# A Nanobody Against a YafQ-Family Toxin: Questions on the Interface

One phenylalanine in the binder's third loop does something no other residue here does: it reaches two strands and a helix of the target at once. Around it, the target offers two kinds of surface, greasy patches and a row of arginines.

The target is a YafQ-family toxin of a type II toxin-antitoxin system, from Alphaproteobacteria; the sequence may be one domain of it. The binder is a nanobody (VHH), numbered sequentially along its chain.

Target: MRRLNATSRFRKDSARLERRGLSLEKMLRIVREIRLTGSPPVSTRPHILIGDWAGHLECHIAPDWLLIYQVDDNEVLLHRTGTHSDLFG

Starting binder: QVQLVESGGGLVQAGGSLRLSCAASGSLSGFDAVGWYRQAPGKQRELVAVIASDGYTYYADSVEGRSTISSDNAKNTVYLQLSSLKPEDTAVYYCNAETYRGGANFSIKSYWGQGTQVTVSS

Every structure and every outcome below is computed, not measured, and whether any of these designs really binds is unknown.

In the starting model, binder Phe106 packs against target Leu4, Ala6, Phe10, Arg11 and Leu78. Binder Asp54 and Glu98 form salt bridges with target Arg32 and Arg35. Tyr56 and Tyr58, in the second loop (CDR2), lie along the helix that carries Arg32 and Leu36. This design is the first baseline. Each mutant is compared with the baseline of the moment, and replaces it only if it ranks better.

## The CDR2 tyrosines and the tip of CDR3

Q: A mutant carries four swaps: arginine in place of Tyr56, threonine in place of Tyr58, aspartate in place of Ala104 and arginine in place of Asn105. Tyr56 packs on target Arg32 and Leu36, and Tyr58 on Leu36; Ala104 and Asn105 make only light contact. How does it fare?

A: Predicted affinity is far lower, and the baseline stays. Asp104 and Arg105 do gain salt bridges, with target Arg11 and Glu18, but Arg56 now only grazes Arg29. Placing a positive charge beside the target's arginines probably doesn't help, though four swaps made together can't be told apart.

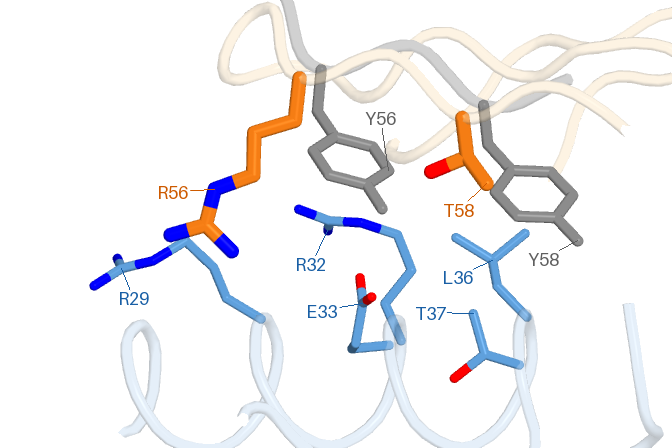
Arginine in place of Tyr56 and threonine in place of Tyr58, near target Arg32 and Leu36; the old side chains are gray, the new ones orange and the target's residues blue. In every panel, a dashed line is a polar contact in that particular model; only those that persist from model to model count as bonds in the text.

Q: Now only one swap: tyrosine in place of Asn105, a CDR3 residue that lightly meets target Arg11. Does a large aromatic ring change anything?

A: Predicted binding is about as strong as before, so the baseline stays. Tyr105 lies lightly against Arg11 and Glu18, while Phe106 gains Met27 but loses Ala6 and its backbone hydrogen bond to Arg11. The new ring probably remains at the edge of the interface, where its size counts for little.

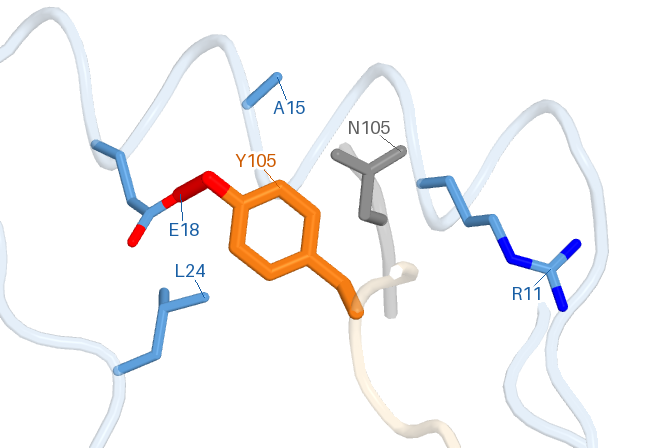
Tyrosine in place of Asn105, near target Arg11 and Glu18.

Q: Another mutant takes phenylalanine in place of Tyr56, asparagine in place of Gly102, aspartate in place of Ala104 and aspartate in place of Phe106. Gly102 and Ala104 make light contacts around target Glu18, whereas Tyr56 and Phe106 pack firmly. What is the result?

A: It ranks far worse, and the baseline is kept. The model can't place this mutant reliably, so there are no new contacts to read. A charged aspartate is likely a poor fit for the mostly nonpolar surroundings of Phe106, but the other three swaps may matter too.

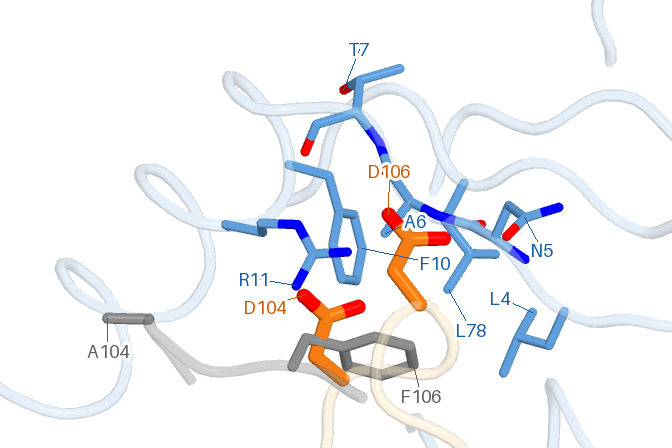
Aspartate in place of Phe106 and of Ala104, laid onto the earlier design's pose, near target Leu4, Phe10 and Arg11.

## The phenylalanine and the arginine-facing side chains

Q: Glutamine in place of Phe106 is tried by itself. The old ring packs on target Leu4, Ala6, Phe10, Arg11 and Leu78, and its backbone hydrogen-bonds to Arg11. Can a polar chain fill in?

A: The swap is predicted to destabilize the complex, and the baseline stays. Gln106 packs on Arg11 alone, although neighboring Asn105 picks up Leu4. A polar side chain is probably a weak substitute for an aromatic ring among nonpolar residues.

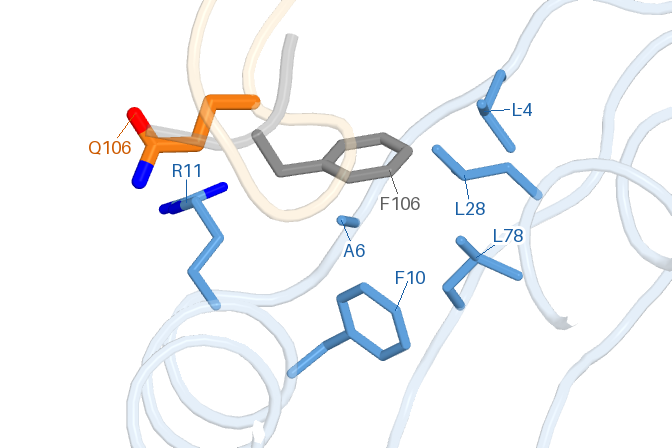
Glutamine in place of Phe106, near target Leu4, Ala6, Phe10 and Arg11.

Q: Proline in place of Glu98 changes the base of CDR3. Glu98 forms a salt bridge with target Arg35. What follows?

A: Predicted affinity drops sharply, and the swap is not carried forward. No trustworthy pose emerges, so the new contacts are unknown. Proline has no negative charge to offer Arg35, which is a likely part of the loss.

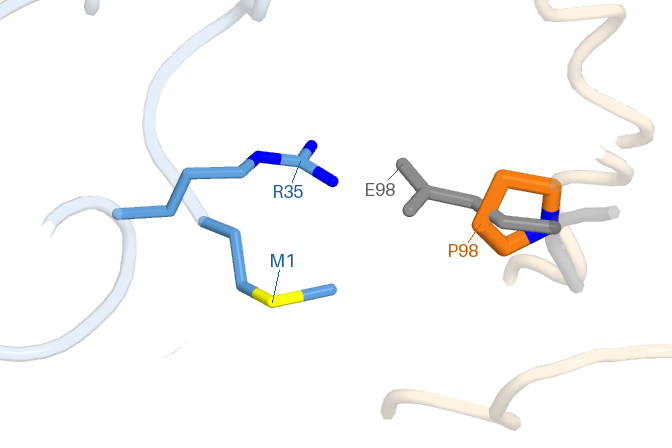
Proline in place of Glu98, laid onto the earlier design's pose, near target Met1 and Arg35.

Q: Consider glycine in place of Tyr56, which removes the side chain that packs on target Arg32 and Leu36. Is the ring missed?

A: It ranks worse than the baseline, which stays. Gly56 holds no lasting contact. Nearby, Val50 gains Leu36, Tyr58 gains Thr37 and Ile108 gains Arg35, yet these don't make up the difference. The likely reason is that glycine leaves nothing at this position to meet the target.

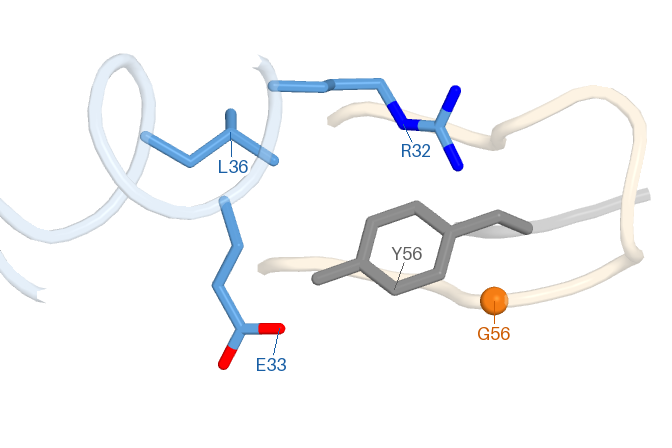
Glycine in place of Tyr56, near target Arg32 and Leu36.

## The CDR3 tip over the target's helices

Q: Leucine in place of Gly102 adds a nonpolar side chain where glycine lightly meets target Glu18 and Leu24. Does it find a partner?

A: Predicted binding is stronger, and this mutant becomes the new baseline. Leu102 packs on Met27 and Leu28, and the backbone of Ala104 gains a hydrogen bond to Glu18. Phe106 gives up Leu78 and its backbone hydrogen bond to Arg11. Nonpolar contact with Met27 and Leu28 plausibly outweighs those losses.

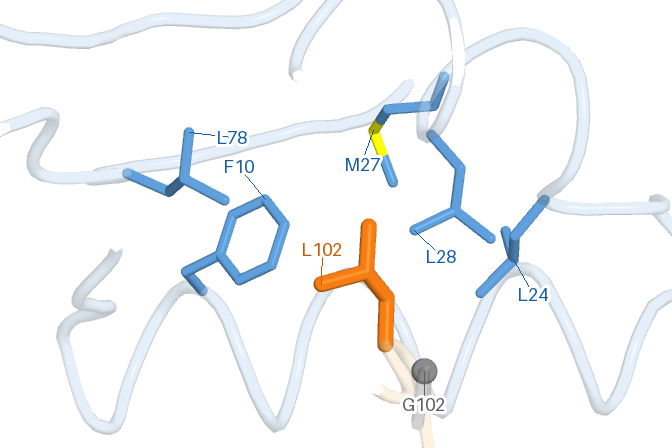
Leucine in place of Gly102, near target Leu24, Met27 and Leu28.

Q: With Leu102 now in the baseline, packed on target Met27 and Leu28, asparagine takes its place. How much does the polar chain matter?

A: Predicted affinity is essentially unchanged, and the Leu102 baseline stays. Asn102 has no steady contact and the whole pose shifts: Leu47 gains Met1, and Tyr100 gains Leu4 and a hydrogen bond to Arg35, while Ala52 loses Arg32. The new contacts may offset the lost ones, but the model doesn't settle this.

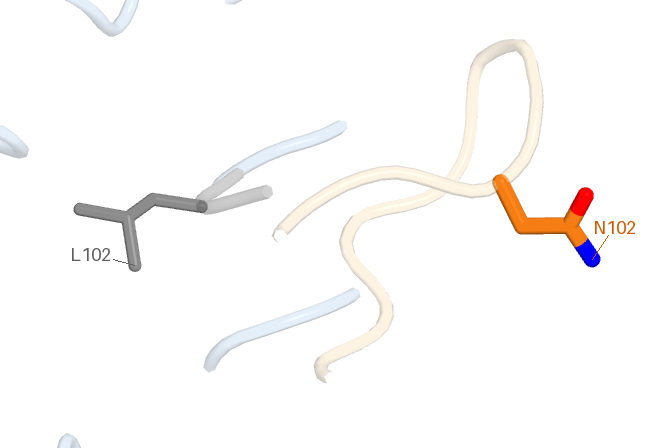
Asparagine in place of Leu102, with the old binder laid onto the new pose; no target residue is close enough to be drawn.

Q: Four swaps come together: glutamate in place of Asp32, isoleucine in place of Tyr100, proline in place of Ala104 and alanine in place of Ile108. Asp32, in CDR1, has no steady contact. Tyr100 packs on target Leu28, and Ile108 on Leu4. Ala104 packs on Ala15, with a backbone hydrogen bond to Glu18. What does the set do?

A: The set is predicted to stabilize the complex, and all four swaps enter the new baseline. Glu32 packs on Leu28 and forms a salt bridge with Arg32; Ile100 packs on Leu4 and Leu28; Pro104 packs on Ser14 and Ala15; Ala108 keeps Leu4. The added charge pairing at Arg32 probably helps, but no single swap can claim the gain.

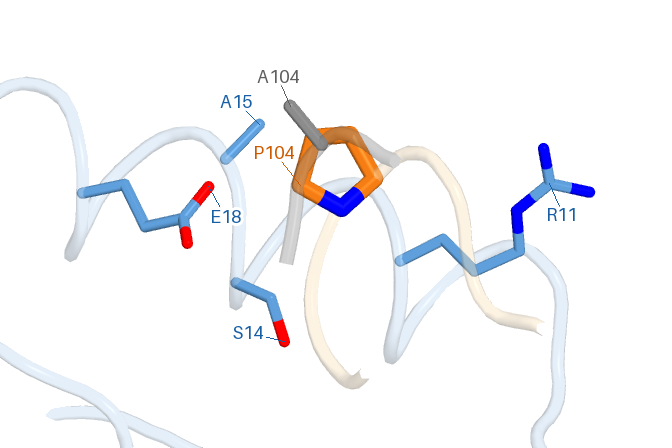
Proline in place of Ala104, near target Ser14, Ala15 and Glu18.

## Phe106, CDR2 and the neighboring glycine

Q: Leucine in place of Phe106 keeps the position nonpolar but removes the ring. In the current baseline Phe106 packs on target Leu4, Asn5, Ala6 and Arg11. Is greasiness enough?

A: Expected affinity is reduced, and the baseline holds. Leu106 packs only on Ala6, with a backbone hydrogen bond to Arg11, and Ala108 loses Leu4. A smaller side chain without a ring probably covers less of this patch.

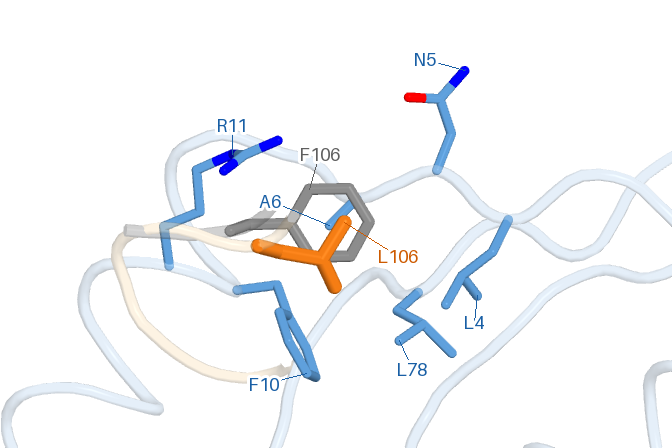
Leucine in place of Phe106, near target Leu4, Asn5, Ala6 and Arg11.

Q: A four-swap mutant has histidine in place of Asp54, glycine in place of Tyr56, phenylalanine in place of Tyr58 and asparagine in place of Gly103. Asp54 forms a salt bridge with target Arg32, Tyr56 packs on Arg32 and Leu36, Tyr58 packs on Leu36, and Gly103 makes light contact with several residues. Where does it rank?

A: Far worse than the baseline, which stays. His54 hydrogen-bonds to Glu25 instead of pairing with Arg32, Gly56 touches nothing steadily, and Phe58 keeps Leu36. Asn103 gains hydrogen bonds to Ser14 and Glu18. Losing the negative charge that faces Arg32 may contribute, but the swaps aren't separated.

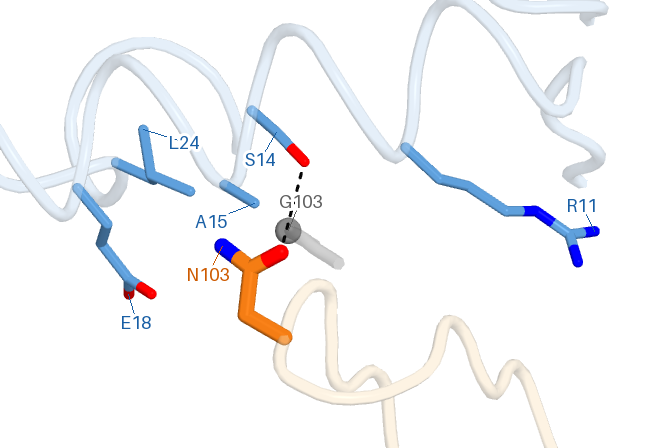
Asparagine in place of Gly103, near target Ser14, Ala15 and Glu18.

Q: Serine in place of Tyr56 trades the ring on target Arg32 and Leu36 for a small polar side chain. What is the effect?

A: The mutant ranks level with the baseline, which is kept. Ser56 only brushes Arg32. Since the lost packing carries no visible cost, the contacts don't explain the result; perhaps the rest of this baseline depends less on the ring.

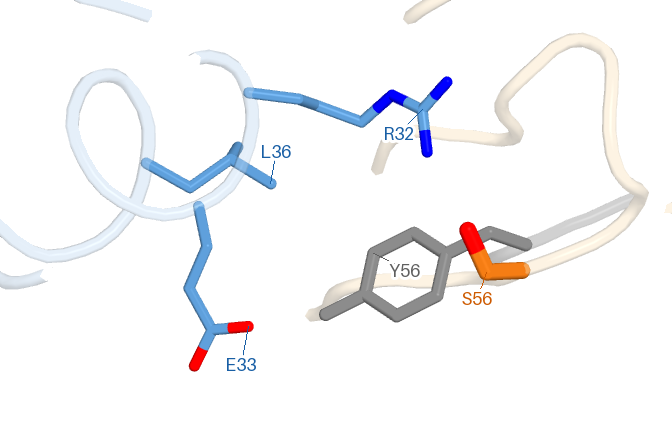
Serine in place of Tyr56, near target Arg32 and Leu36.

Q: Aspartate in place of Ala33 puts a negative charge in CDR1, where alanine lightly meets target Met1. Do the nearby arginines respond?

A: In the model they do, but predicted binding is no stronger or weaker, and the baseline stays. Asp33 packs on Met1 and forms salt bridges with Arg32 and Arg35. The contacts alone would suggest a gain, so they don't explain the tie.

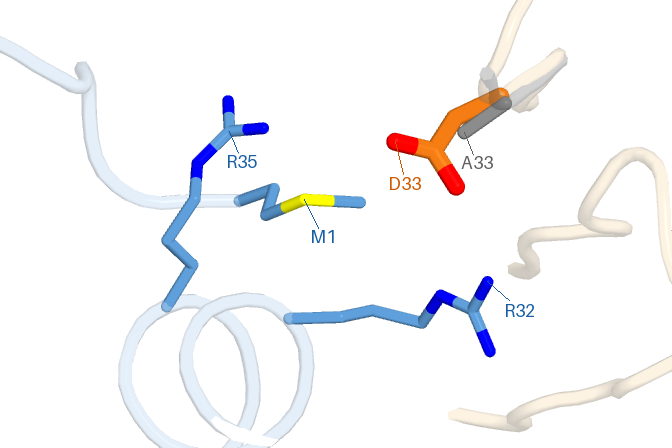
Aspartate in place of Ala33, near target Met1, Arg32 and Arg35.

Q: Glutamine in place of Leu102 is next. Leu102 now packs on target Leu24, Met27 and Leu28. Does a longer polar chain serve?

A: Predicted affinity is lower, and Leu102 remains in the baseline. Gln102 keeps Leu24 and Leu28 but loses Met27, while Glu32 loses both Leu28 and its salt bridge with Arg32. Polarity alone can't be the reason, since asparagine made no difference in the earlier baseline; the loss of Glu32's charge pairing may be part of it.

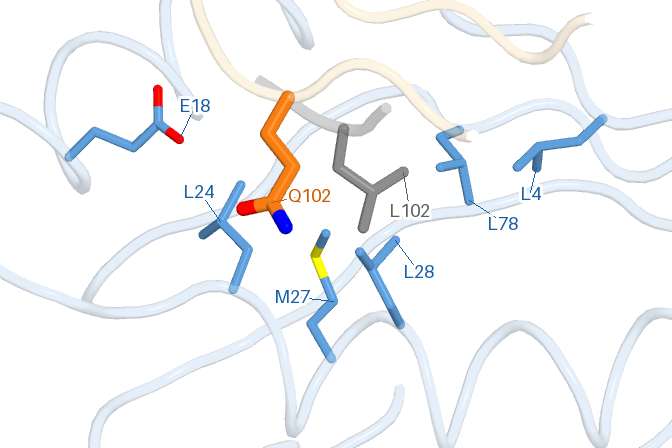
Glutamine in place of Leu102, near target Leu24, Met27 and Leu28.

Q: In CDR2, glutamine in place of Ala52 enlarges a small residue that packs on target Arg32. Is there room?

A: The swap is predicted to weaken binding, and the baseline stays. Gln52 still packs on Arg32, and Ser53 gains a hydrogen bond to it, but Val50 loses Met1, Tyr56 loses Arg32 and Ile100 loses Leu28. The larger side chain probably disturbs its neighbors.

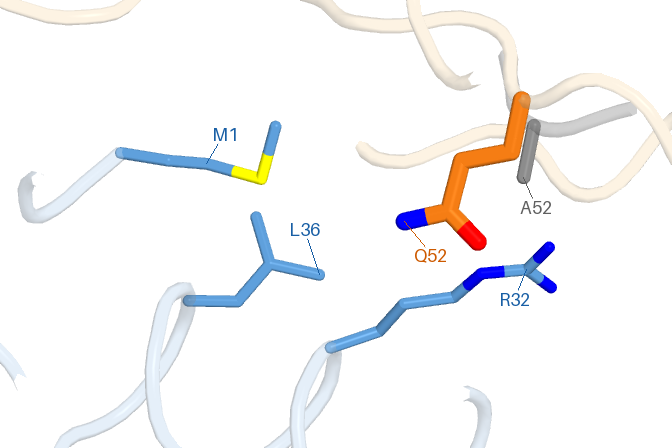
Glutamine in place of Ala52, near target Met1, Arg32 and Leu36.

Q: Glutamate in place of Asp54 keeps the charge and lengthens the side chain. Asp54 forms a salt bridge with target Arg32. Does the length matter?

A: Hardly: predicted affinity is about equal, and the baseline keeps Asp54. Glu54 forms the same salt bridge. Preserving the negative charge is the likely reason the swap is tolerated.

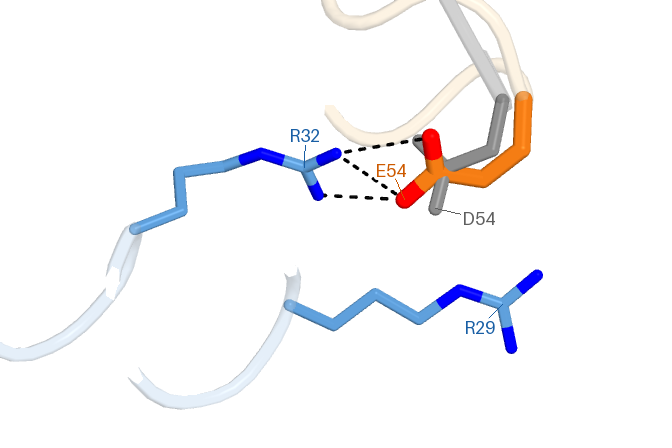
Glutamate in place of Asp54, near target Arg29 and Arg32.

Q: Valine in place of Phe106 tests a compact nonpolar residue where the ring packs on target Leu4, Asn5, Ala6 and Arg11. What happens?

A: The mutant ranks worse, and the baseline stays. Val106 packs on Leu4, Ala6 and Phe10, but Glu32 loses its salt bridge with Arg32 and Ile100 loses Leu4. Valine is probably too small to do the ring's work.

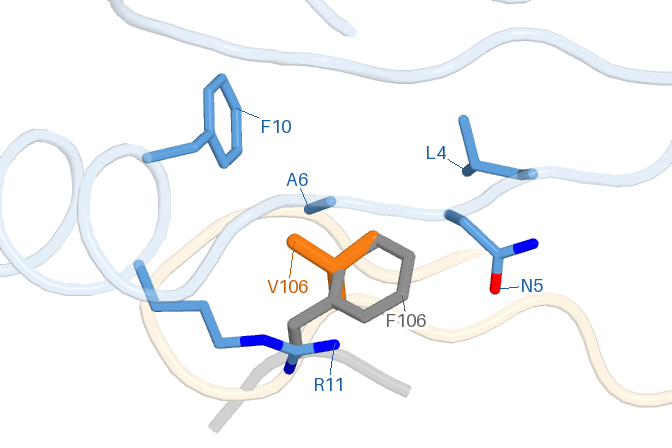
Valine in place of Phe106, near target Leu4, Ala6 and Phe10.

Q: Arginine in place of Gly103 puts a long positive chain where glycine lightly meets several target residues, Glu18 among them. Does opposite charge pay off?

A: It is predicted to destabilize the complex, and the baseline is unchanged. Arg103 does form a salt bridge with Glu18, but Glu32 and Ile100 lose Leu28, and Leu102 loses Met27. The bulk of the new side chain probably disturbs the packing around it.

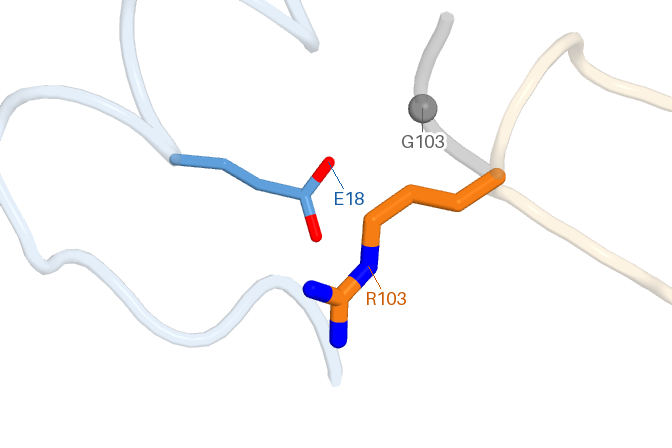
Arginine in place of Gly103, with the old binder laid onto the new pose, near target Glu18.

## The whole interface

The best design overall is the last baseline: the starting binder with Glu32, Ile100, Leu102, Pro104 and Ala108. It ranks better than the start, and its interface is modelled with confidence.

Final binder: QVQLVESGGGLVQAGGSLRLSCAASGSLSGFEAVGWYRQAPGKQRELVAVIASDGYTYYADSVEGRSTISSDNAKNTVYLQLSSLKPEDTAVYYCNAETIRLGPNFSAKSYWGQGTQVTVSS

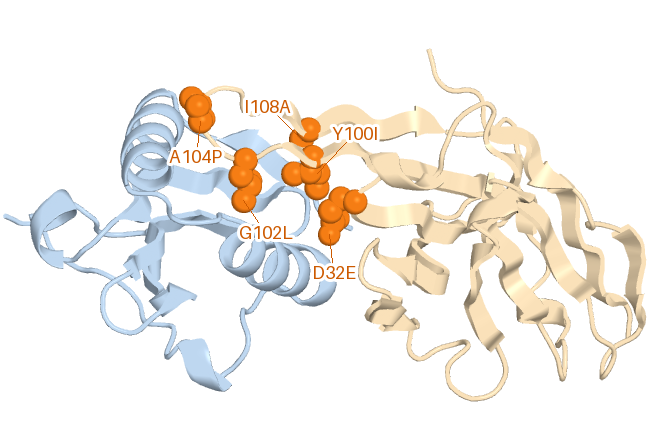
The whole final complex, with the target pale blue, the binder pale orange and the side chains that differ from the start as orange spheres.

## What this target wants from a binder

The predictions favor a large aromatic residue at 106, set against target Leu4, Ala6 and Arg11. Glutamine, leucine and valine each lower predicted affinity there; aspartate was tried only alongside other swaps.

They also favor negative charge facing the target's arginines. At 54, aspartate and glutamate do equally well against Arg32. At 98, glutamate pairs with Arg35, and proline is strongly disfavored, though its rigidity could matter as much as the missing charge. More charge isn't always better: aspartate at 33 adds salt bridges without a predicted gain.

At 102, leucine improves on glycine by meeting Met27 and Leu28. Asparagine matches leucine in one baseline and glutamine falls short in another, so a nonpolar residue is preferred, not strictly required. Glu32, Ile100, Pro104 and Ala108 are favored as a set, with their separate shares unknown.

Small residues suit 52 and 103, where glutamine and arginine, respectively, are predicted to weaken binding. Position 56 is less clear: glycine hurts in the first baseline, while serine is tolerated in the last. Position 105 accepts tyrosine without gain.

What to avoid, then, is shrinking or polarizing the residue at 106, removing the acid at 98, and adding bulk at 52 or 103, even when the bulk brings a new salt bridge.